# Nanobody replacements at a helix-and-loop site on phosphoheptose isomerase

A phenylalanine closes the last helix of phosphoheptose isomerase from Cellvibrionales, just before the chain runs out into a short, glycine-rich tail. Together with a second helix and nearby loops, this region forms the site for the nanobody examined here. All structures and effects on binding are computational predictions, and none has been measured.

Target sequence: MKKIVLSHFNQSVQAKEISAPILAPQIVSAGQKVVEQLLKGYKVLSCGNGLAGYMANIITEALLLQYELERPGLPAICLNESGILTSICHRDGKSQLFSKQISALGQSGDLLIIFSSGTNPSNLVQAIQAAHDKSMEIIALTGKGDTDLSALLNNEDIELRIEHNDVHQISELQMLSVFCLCELIDKQLFGGES

Starting nanobody sequence: QVQLVESGGGLVQAGGSLRLSCAVSGRTSSIWMFGWFRQAPGKEREFVAGINARSGFTYVADSAKGRFTISRDNAKNSVYLQMDSLKPEDTALYYCAALLLRRFPVAVSPENYNYWGQGTQVTVSS

In silico complex, binder last:
Amino acid sequence: MKKIVLSHFNQSVQAKEISAPILAPQIVSAGQKVVEQLLKGYKVLSCGNGLAGYMANIITEALLLQYELERPGLPAICLNESGILTSICHRDGKSQLFSKQISALGQSGDLLIIFSSGTNPSNLVQAIQAAHDKSMEIIALTGKGDTDLSALLNNEDIELRIEHNDVHQISELQMLSVFCLCELIDKQLFGGES
Amino acid sequence: QVQLVESGGGLVQAGGSLRLSCAVSGRTSSIWMFGWFRQAPGKEREFVAGINARSGFTYVADSAKGRFTISRDNAKNSVYLQMDSLKPEDTALYYCAALLLRRFPVAVSPENYNYWGQGTQVTVSS
């Protein structure tokens, strides 16, 4: 039993060590993009399926309220409200869970942040398409298997690609990436220089 | 109670450079962002560049990216706009502005800025 736990810790350490030099410059770029769009008066929409939906909610809460620094709320909406999702699923189908909301809420210049666990889901394919139709920009946190999502991204979009197949390792790195993003956004907007 | 005074404008040939200065005085501790705006004849005032008063992070409008740089000297209480590779369409009255931190401020919107300088004219000839 103890060996199972230690193996998870070891895998986590190794995944972070391999991923850090690849993700760090992209995380910095993504943080700058979020700040730029916010300063222009645009908002953040976020979404993801299952475990990835919790990552979307975490970054949304950090923007709306605060990450660590007390500061004004920043405009963000998580598209994973359960009553809305069940209504869309019943009325329009699973593929439209996020695209239906993006079509209604998205405006040119808004930023879509998507989280995918490597399963190439059709509702995130449609989310990307709806965001591009609205002239939004995209930050996509993806896993190795998300090849269709990766192929849809434009030159102005940013991909935080995790080259891993295990959904739990992908999720840990996505959560770490969210914490890095939140700190970078707050530092740029409200932080002090020594 | 913030005063902003721009200087450094003038006439310059296309491809040339100018450096605008904004002297800042008064109660500056509540300022969140400094911005440079410009207004060409018959046009609305538009955002050019901004600098966060605490973090020092800068944002430059798309029309000026790669050509203009905003900076700040805290010791001199001054904000600068370095303008390189000037074009005739850069001809405008340039304003320095200061934005206080409130709810969610839109930094590119001139109506959100609390304090304004008198402006300095920049004219770029062909």
């Amino acid at each position: 039993m103890k060996k199972i736990v230690l193996s998870h810790f070891n895998q986590s350490v190794q995944a972070k060590e391999i991923s850090a030099p690849i993700l760090a410059p992209q995380i910095v770029s993504a943080g700058q993009k979020v700040v730029e769009q916010l300063l222009k008066g645009y908002k953040v929409l976020s979404c993801g399926n299952g475990l990835a939906g919790y990552m979307a909610n975490i970054i949304t809460e950090a923007l709306l309220l605060q990450y660590e620094l007390e500061r004004p709320g920043l405009p963000a909406i998580c598209l994973n409200e359960s009553g809305i999702l069940t209504s869309i699923c019943h009325r329009d189908g699973k593929s439209q869970l996020f695209s239906k909301q993006i079509s209604a809420l998205g405006q040119s210049g808004d930023l879509l942040i998507i989280f995918s666990s490597g399963t190439n889901p059709s509702n995130l394919v449609q989310a990307i398409q709806a965001a591009h139709d609205k002239s939004m920009e995209i930050i996509a946190l993806t896993g190795k298997g998300d090849t269709d999502l990766s192929a849809l991204l434009n030159n102005e979009d940013i991909e935080l690609r995790i080259e891993h197949n295990d959904v739990h390792q992908i999720s840990e790195l996505q959560m770490l990436s969210v914490f890095c993003l939140c700190e970078l956004i707050d530092k740029q907007l409200f932080g002090g220089e020594s | 109670q913030v005063q902003l005074v721009e200087s450094g404008g003038g006439l310059v040939q296309a491809g040339g450079s100018l450096r605008l200065s904004c002297a800042v005085s008064g109660r500056t501790s509540s300022i969140w962002m400094f911005g440079w705006f410009r207004q060409a004849p018959g046009k609305e005032r538009e955002f050019v560049a901004g600098i966060n008063a605490r973090s020092g992070f800068t944002y430059v409008a798309d029309s000026a990216k790669g050509r203009f740089t905003i900076s700040r000297d805290n010791a001199k209480n001054s904000v600068y706009l370095q303008m390189d590779s000037l074009k005739p369409e850069d001809t405008a009255l340039y304003y320095c502005a200061a934005l206080l931190l409130r709810r969610f401020p839109v930094a590119v919107s001139p109506e959100n800025y609390n304090y304004w300088g008198q402006g300095t004219q920049v004219t770029v000839s062909s």

Numbering is sequential along each chain and follows no antibody scheme. In the starting model, the binder's Trp32 in CDR1 and Leu101 in CDR3 both rest against that phenylalanine, target Phe190. CDR2 runs along the helix end and tail, while CDR3 also forms backbone hydrogen bonds with target Leu39. Each design is built from, and compared with, the best one so far, called the reference. All replacements are in the binder.

## Trp32Leu + Ser55Phe + Phe104Tyr

Trp32Leu + Ser55Phe + Phe104Tyr comes out far behind the starting design in the prediction. Originally, Trp32 lies against target Leu39 and Phe190 and hydrogen-bonds to the Leu189 backbone. Ser55 in CDR2 hydrogen-bonds to target Gln188 and Gly191, and Phe104 in CDR3 meets target Leu38 and Leu74. The variant cannot be placed reliably, and the loss cannot be assigned to any one replacement.

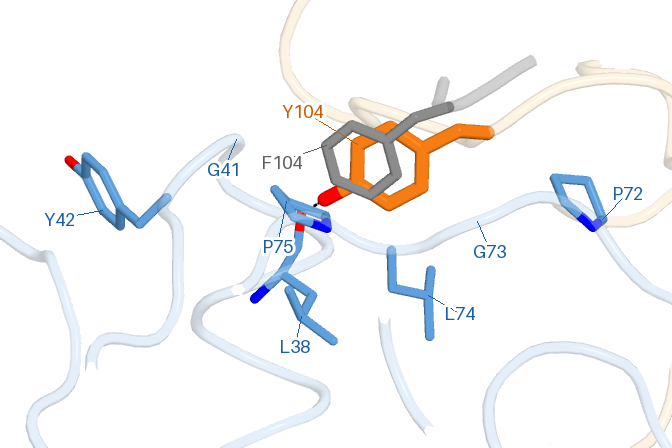
Phe104Tyr is shown near target Leu38, Pro72 and Leu74, with the old side chain gray, the new one orange and target residues blue. The close-ups each come from a single predicted structure, whose polar contacts are dashed; the text follows the consensus of the predictions, so the two can differ.

## Arg54Pro

Arg54Pro, in CDR2, leaves the prediction about level. Arginine makes a backbone-to-backbone hydrogen bond with target Glu193, whereas proline only grazes target Phe190, Gly191 and Gly192. That bond to the tail therefore appears dispensable. The starting design remains the reference.

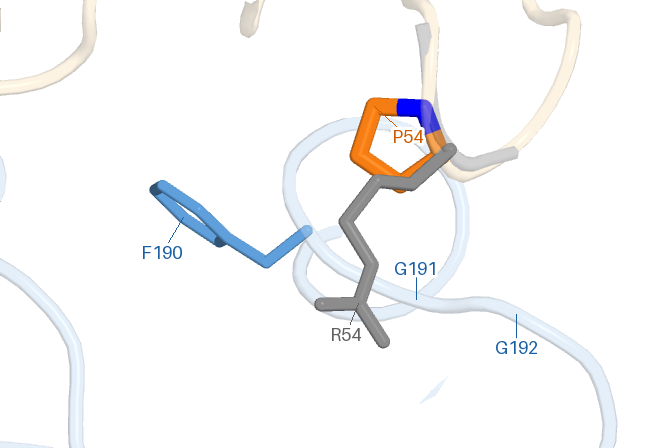
Arg54Pro is shown beside target Phe190, Gly191 and Gly192.

## Ser55Lys

With Ser55Lys, the design falls far behind in the prediction. Serine sits against target Gln188 and hydrogen-bonds to its backbone, while its own backbone pairs with target Gly191. Lysine loses these interactions and merely brushes target Gly192 and Ser194. A small hydroxyl group can approach the exposed backbone at a helix end, and a long side chain probably cannot fit the same way.

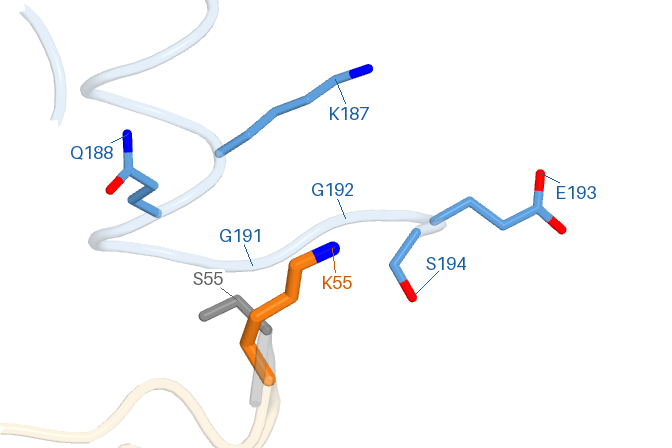
Ser55Lys is shown with target Lys187, Gln188 and the tail from Gly191 to Ser194.

## Arg103Lys

Arg103Lys comes out even with the reference in the prediction and is not retained. Either side chain at this CDR3 position makes only glancing contact with target Pro72. Exchanging one positive charge for another at the rim of the interface seems to matter little.

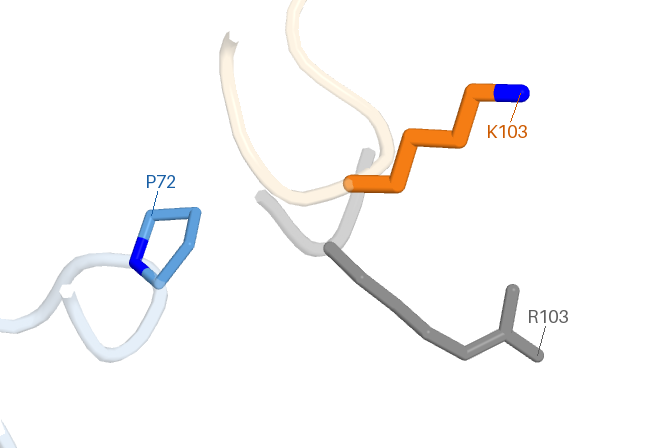
Arg103Lys is shown near target Pro72.

## Asn52Ile + Phe57Tyr + Arg102Gln

The prediction puts Asn52Ile + Phe57Tyr + Arg102Gln ahead, and this design becomes the reference. In CDR2, position 52 trades a hydrogen bond to the backbone of target Leu189 for packing against that residue. Tyr57 keeps the contact with target Gln188 and also reaches Val35 and Leu39. Position 102 in CDR3 has no persistent contact before or after, and binder Val106 loses its packing against target Lys40.

Fuller coverage of the target's aliphatic side chains is a plausible source of the gain, although this comparison does not separate the replacements.

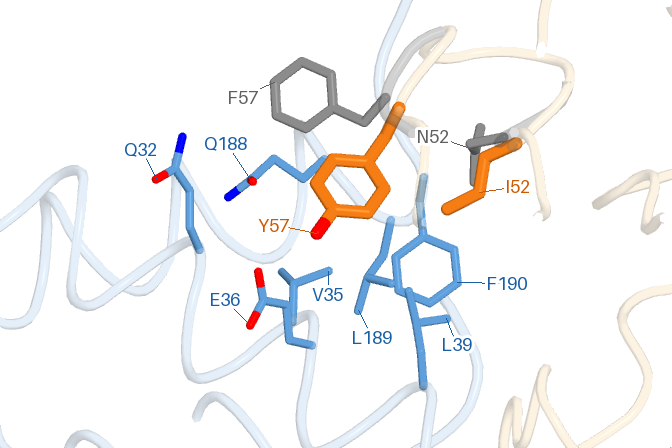
Asn52Ile and Phe57Tyr are shown with target Val35, Leu39, Gln188 and Leu189.

## Ile52Asp

Ile52Asp lands far behind the new reference in the prediction. Isoleucine rests against target Leu189, but the aspartate variant has no dependable bound arrangement. Since the similarly sized asparagine is accommodated in the starting design, the likely difficulty is a negative charge beside a leucine and the carbonyl oxygens of a helix end.

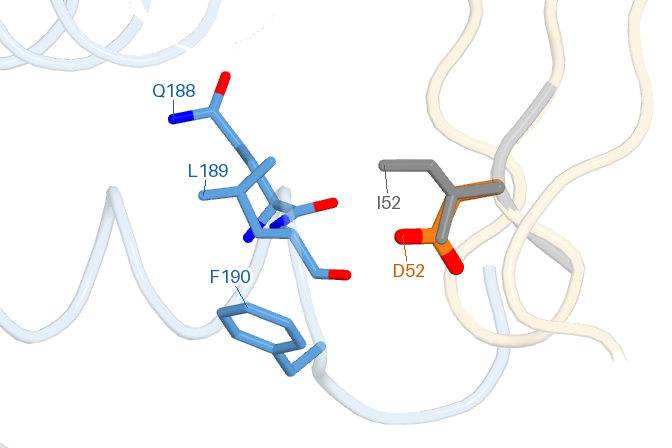
Ile52Asp is overlaid on the earlier design's pose, beside target Gln188, Leu189 and Phe190.

## Gly56Asp

Gly56Asp makes essentially no difference to the prediction and is not carried forward. Neither residue at this CDR2 position engages the target steadily, which may explain why a charge is tolerated here. The backbone hydrogen bond between binder Val108 and target Leu39 disappears without evident net cost.

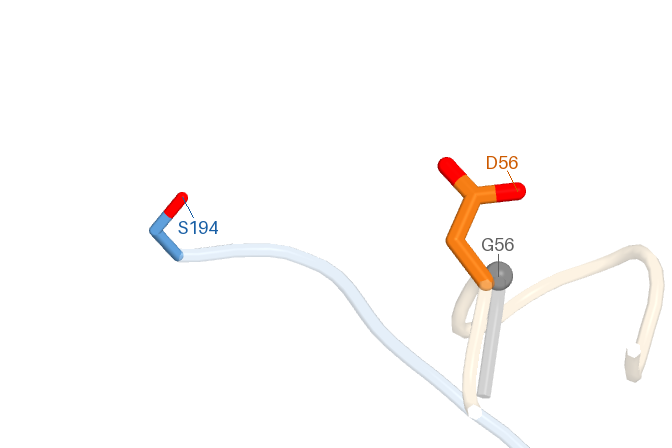
Gly56Asp is shown with target Ser194.

## Trp32Asp

The design carrying Trp32Asp comes out far behind in the prediction. Tryptophan spans target Leu39 and Phe190 while donating a hydrogen bond to the Leu189 backbone, and with aspartate the model finds no convincing placement. A short carboxylate offers neither the broad nonpolar face nor the donor. The result suggests that tryptophan is an anchor, and fits the earlier loss in the combination containing Trp32Leu.

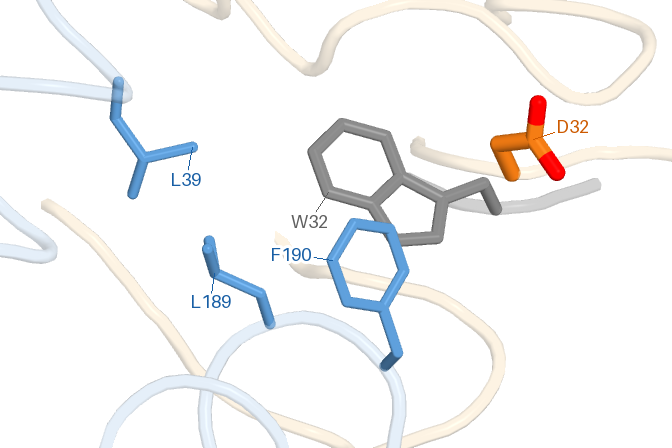
Trp32Asp is shown against target Leu39, Leu189 and Phe190.

## Tyr57Phe

Tyr57Phe, which restores the original residue, moves ahead in the prediction and is adopted. The ring keeps its contacts with target Val35, Leu39 and Gln188 and adds Gln32. Nearby, binder Tyr59 gains a hydrogen bond to target Lys40. Without the hydroxyl, the ring may settle more comfortably against the helix.

The reference now differs from the start only by Asn52Ile + Arg102Gln, so its advantage lies in that pair. Ile52 is the likelier contributor because it touches the target.

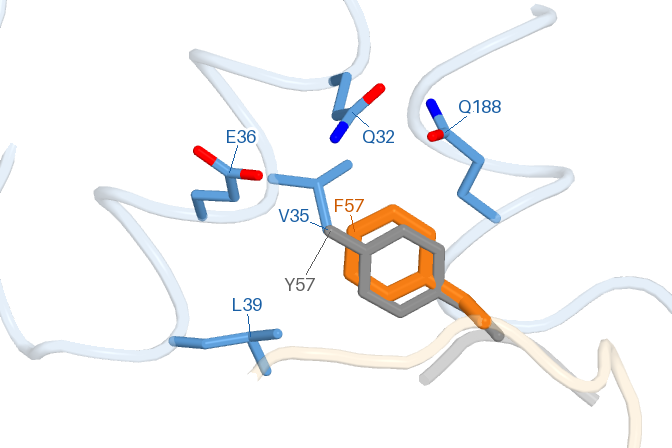
Tyr57Phe is shown among target Gln32, Val35, Glu36, Leu39 and Gln188.

## Phe34Tyr

Phe34Tyr, in CDR1, finishes level in the prediction, leaving the reference unchanged. Neither ring has a lasting contact with the target. Binder Arg54 picks up packing against target Gly192, with no apparent benefit.

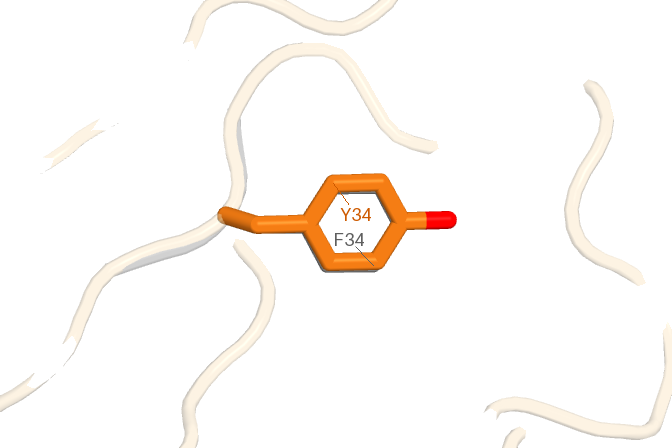
Phe34Tyr is shown with no target residue close enough to draw.

## Phe57Leu

Phe57Leu drops behind in the prediction. Where phenylalanine reaches target Gln32, Val35, Leu39 and Gln188, leucine retains only Gln188. Binder Ser55 also loses its packing against that residue, and binder Tyr59 its hydrogen bond to target Lys40. Hydrophobicity alone seems insufficient: with Ile52 present, both aromatic side chains bridge the two helices, while the smaller leucine does not.

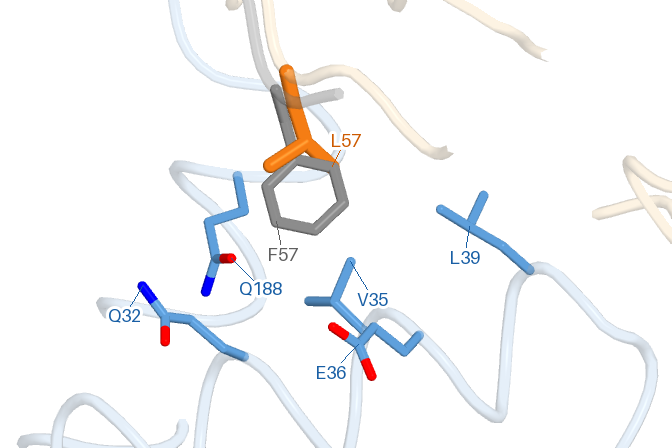
Phe57Leu is shown with target Gln32, Val35, Leu39 and Gln188.

## Ile52His

The prediction places Ile52His far behind. In place of isoleucine's defined contact with target Leu189, there is no trustworthy model of the complex. The imidazole ring may be too wide and polar for a space that accepts isoleucine or asparagine, which suggests that shape matters here as well as charge.

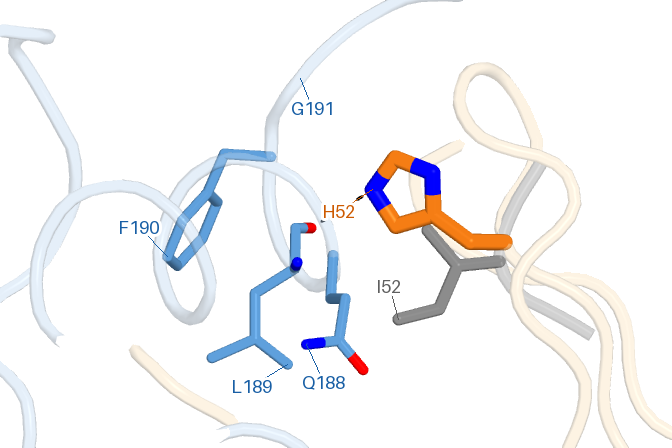
Ile52His is shown beside target Gln188, Leu189, Phe190 and Gly191.

## Ser55Leu

Ser55Leu comes out behind by a large margin in the prediction. Leucine lies against target Lys187, Gln188 and Gly191, but serine's hydrogen bonds are gone. Binder Phe57 also loses contact with target Gln32, and binder Tyr59 its bond to target Lys40. As with lysine, a larger side chain appears to disturb the close fit to the target backbone, and the new packing does not compensate.

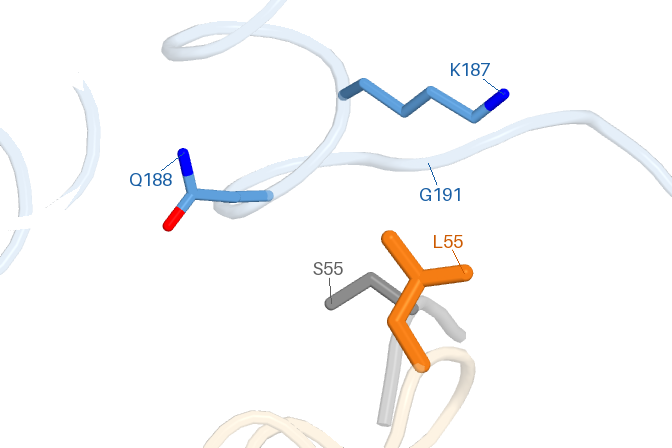
Ser55Leu is shown with target Lys187, Gln188 and Gly191.

## Leu100Ile

Leu100Ile comes out ahead in the prediction and joins the reference. Neither isomer at this CDR3 position touches the target consistently, so the contacts do not explain the gain. A β-branched residue might favor a useful loop conformation, but that is conjecture.

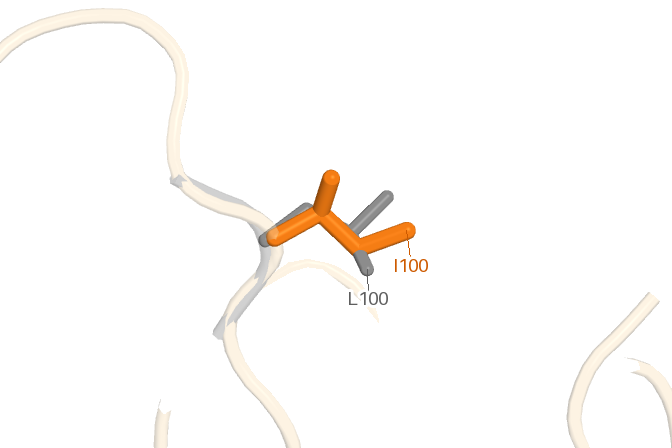
Leu100Ile is shown without target residues, as none lies close enough.

## Ile52Glu + Phe57Leu + Phe104Val

Together, Ile52Glu + Phe57Leu + Phe104Val put the design far behind in the prediction. In the reference, Ile52 meets target Leu189, Phe57 bridges the helices, and Phe104 now contacts target Leu38, Leu74, Leu189 and Phe190. The variant's position on the target is uncertain. Adding a charge while removing two aromatic rings probably disrupts the nonpolar interface, though each replacement's share is unknown.

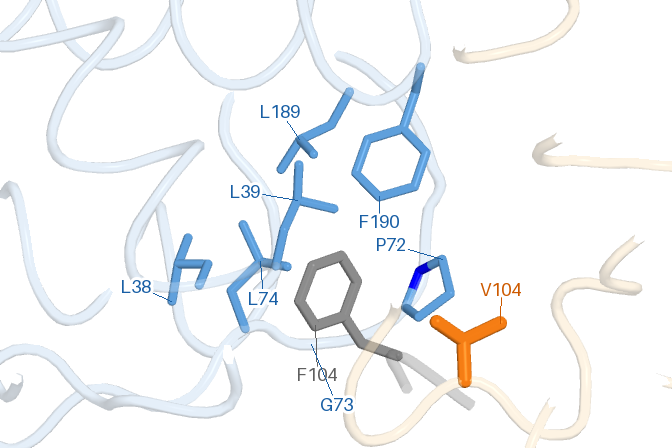
Phe104Val is overlaid on the earlier design's pose, among target Leu38, Leu74, Leu189 and Phe190.

## Arg54Tyr

Arg54Tyr ends up behind in the prediction and is not kept. In this reference, arginine hydrogen-bonds to the backbone of target Phe190, whereas tyrosine lies against target Gly191 and Gly192. Because proline is tolerated in the starting design, arginine itself may not be essential. The cost could come from fitting a bulky ring beside the tail, or from losing a bond that the starting model lacks.

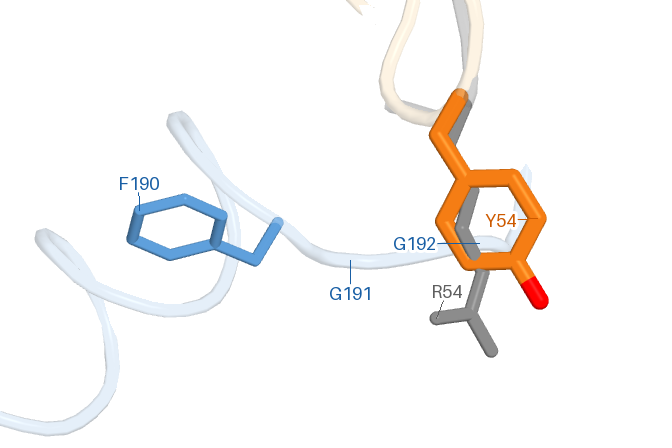
Arg54Tyr is shown beside target Phe190, Gly191 and Gly192.

## Asn52Ile + Leu100Ile + Arg102Gln

The best design overall carries Asn52Ile + Leu100Ile + Arg102Gln. It comes out far ahead of the start in the prediction, and its interface is modelled with confidence.

Final nanobody sequence: QVQLVESGGGLVQAGGSLRLSCAVSGRTSSIWMFGWFRQAPGKEREFVAGIIARSGFTYVADSAKGRFTISRDNAKNSVYLQMDSLKPEDTALYYCAALILQRFPVAVSPENYNYWGQGTQVTVSS

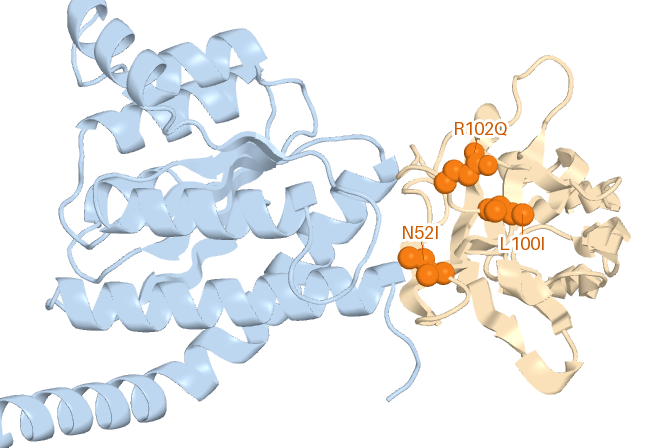
The final complex is shown with the target pale blue, the binder pale orange and the side chains that differ from the start as orange spheres.

## What the target asks of a binder

The predictions favor nonpolar coverage of target Leu39, Leu189 and Phe190, combined with hydrogen bonds to the backbone where the last helix ends. On the binder, this means tryptophan at 32, a compact uncharged residue such as isoleucine at 52, a small hydrogen-bonding serine at 55, and an aromatic ring at 57, preferably phenylalanine. Isoleucine is favored over leucine at 100, apparently through an indirect effect.

Binder Tyr59, Leu101, Phe104 and residues 106 to 108 complete the modelled interface, although no single replacement probes their individual roles. The changes examined at peripheral positions 34, 56 and 103 are tolerated without gain. The predictions argue against an acidic residue or histidine at 52, a bulky side chain at 55, tyrosine at 54, and giving up the aromatic ring at either 32 or 57.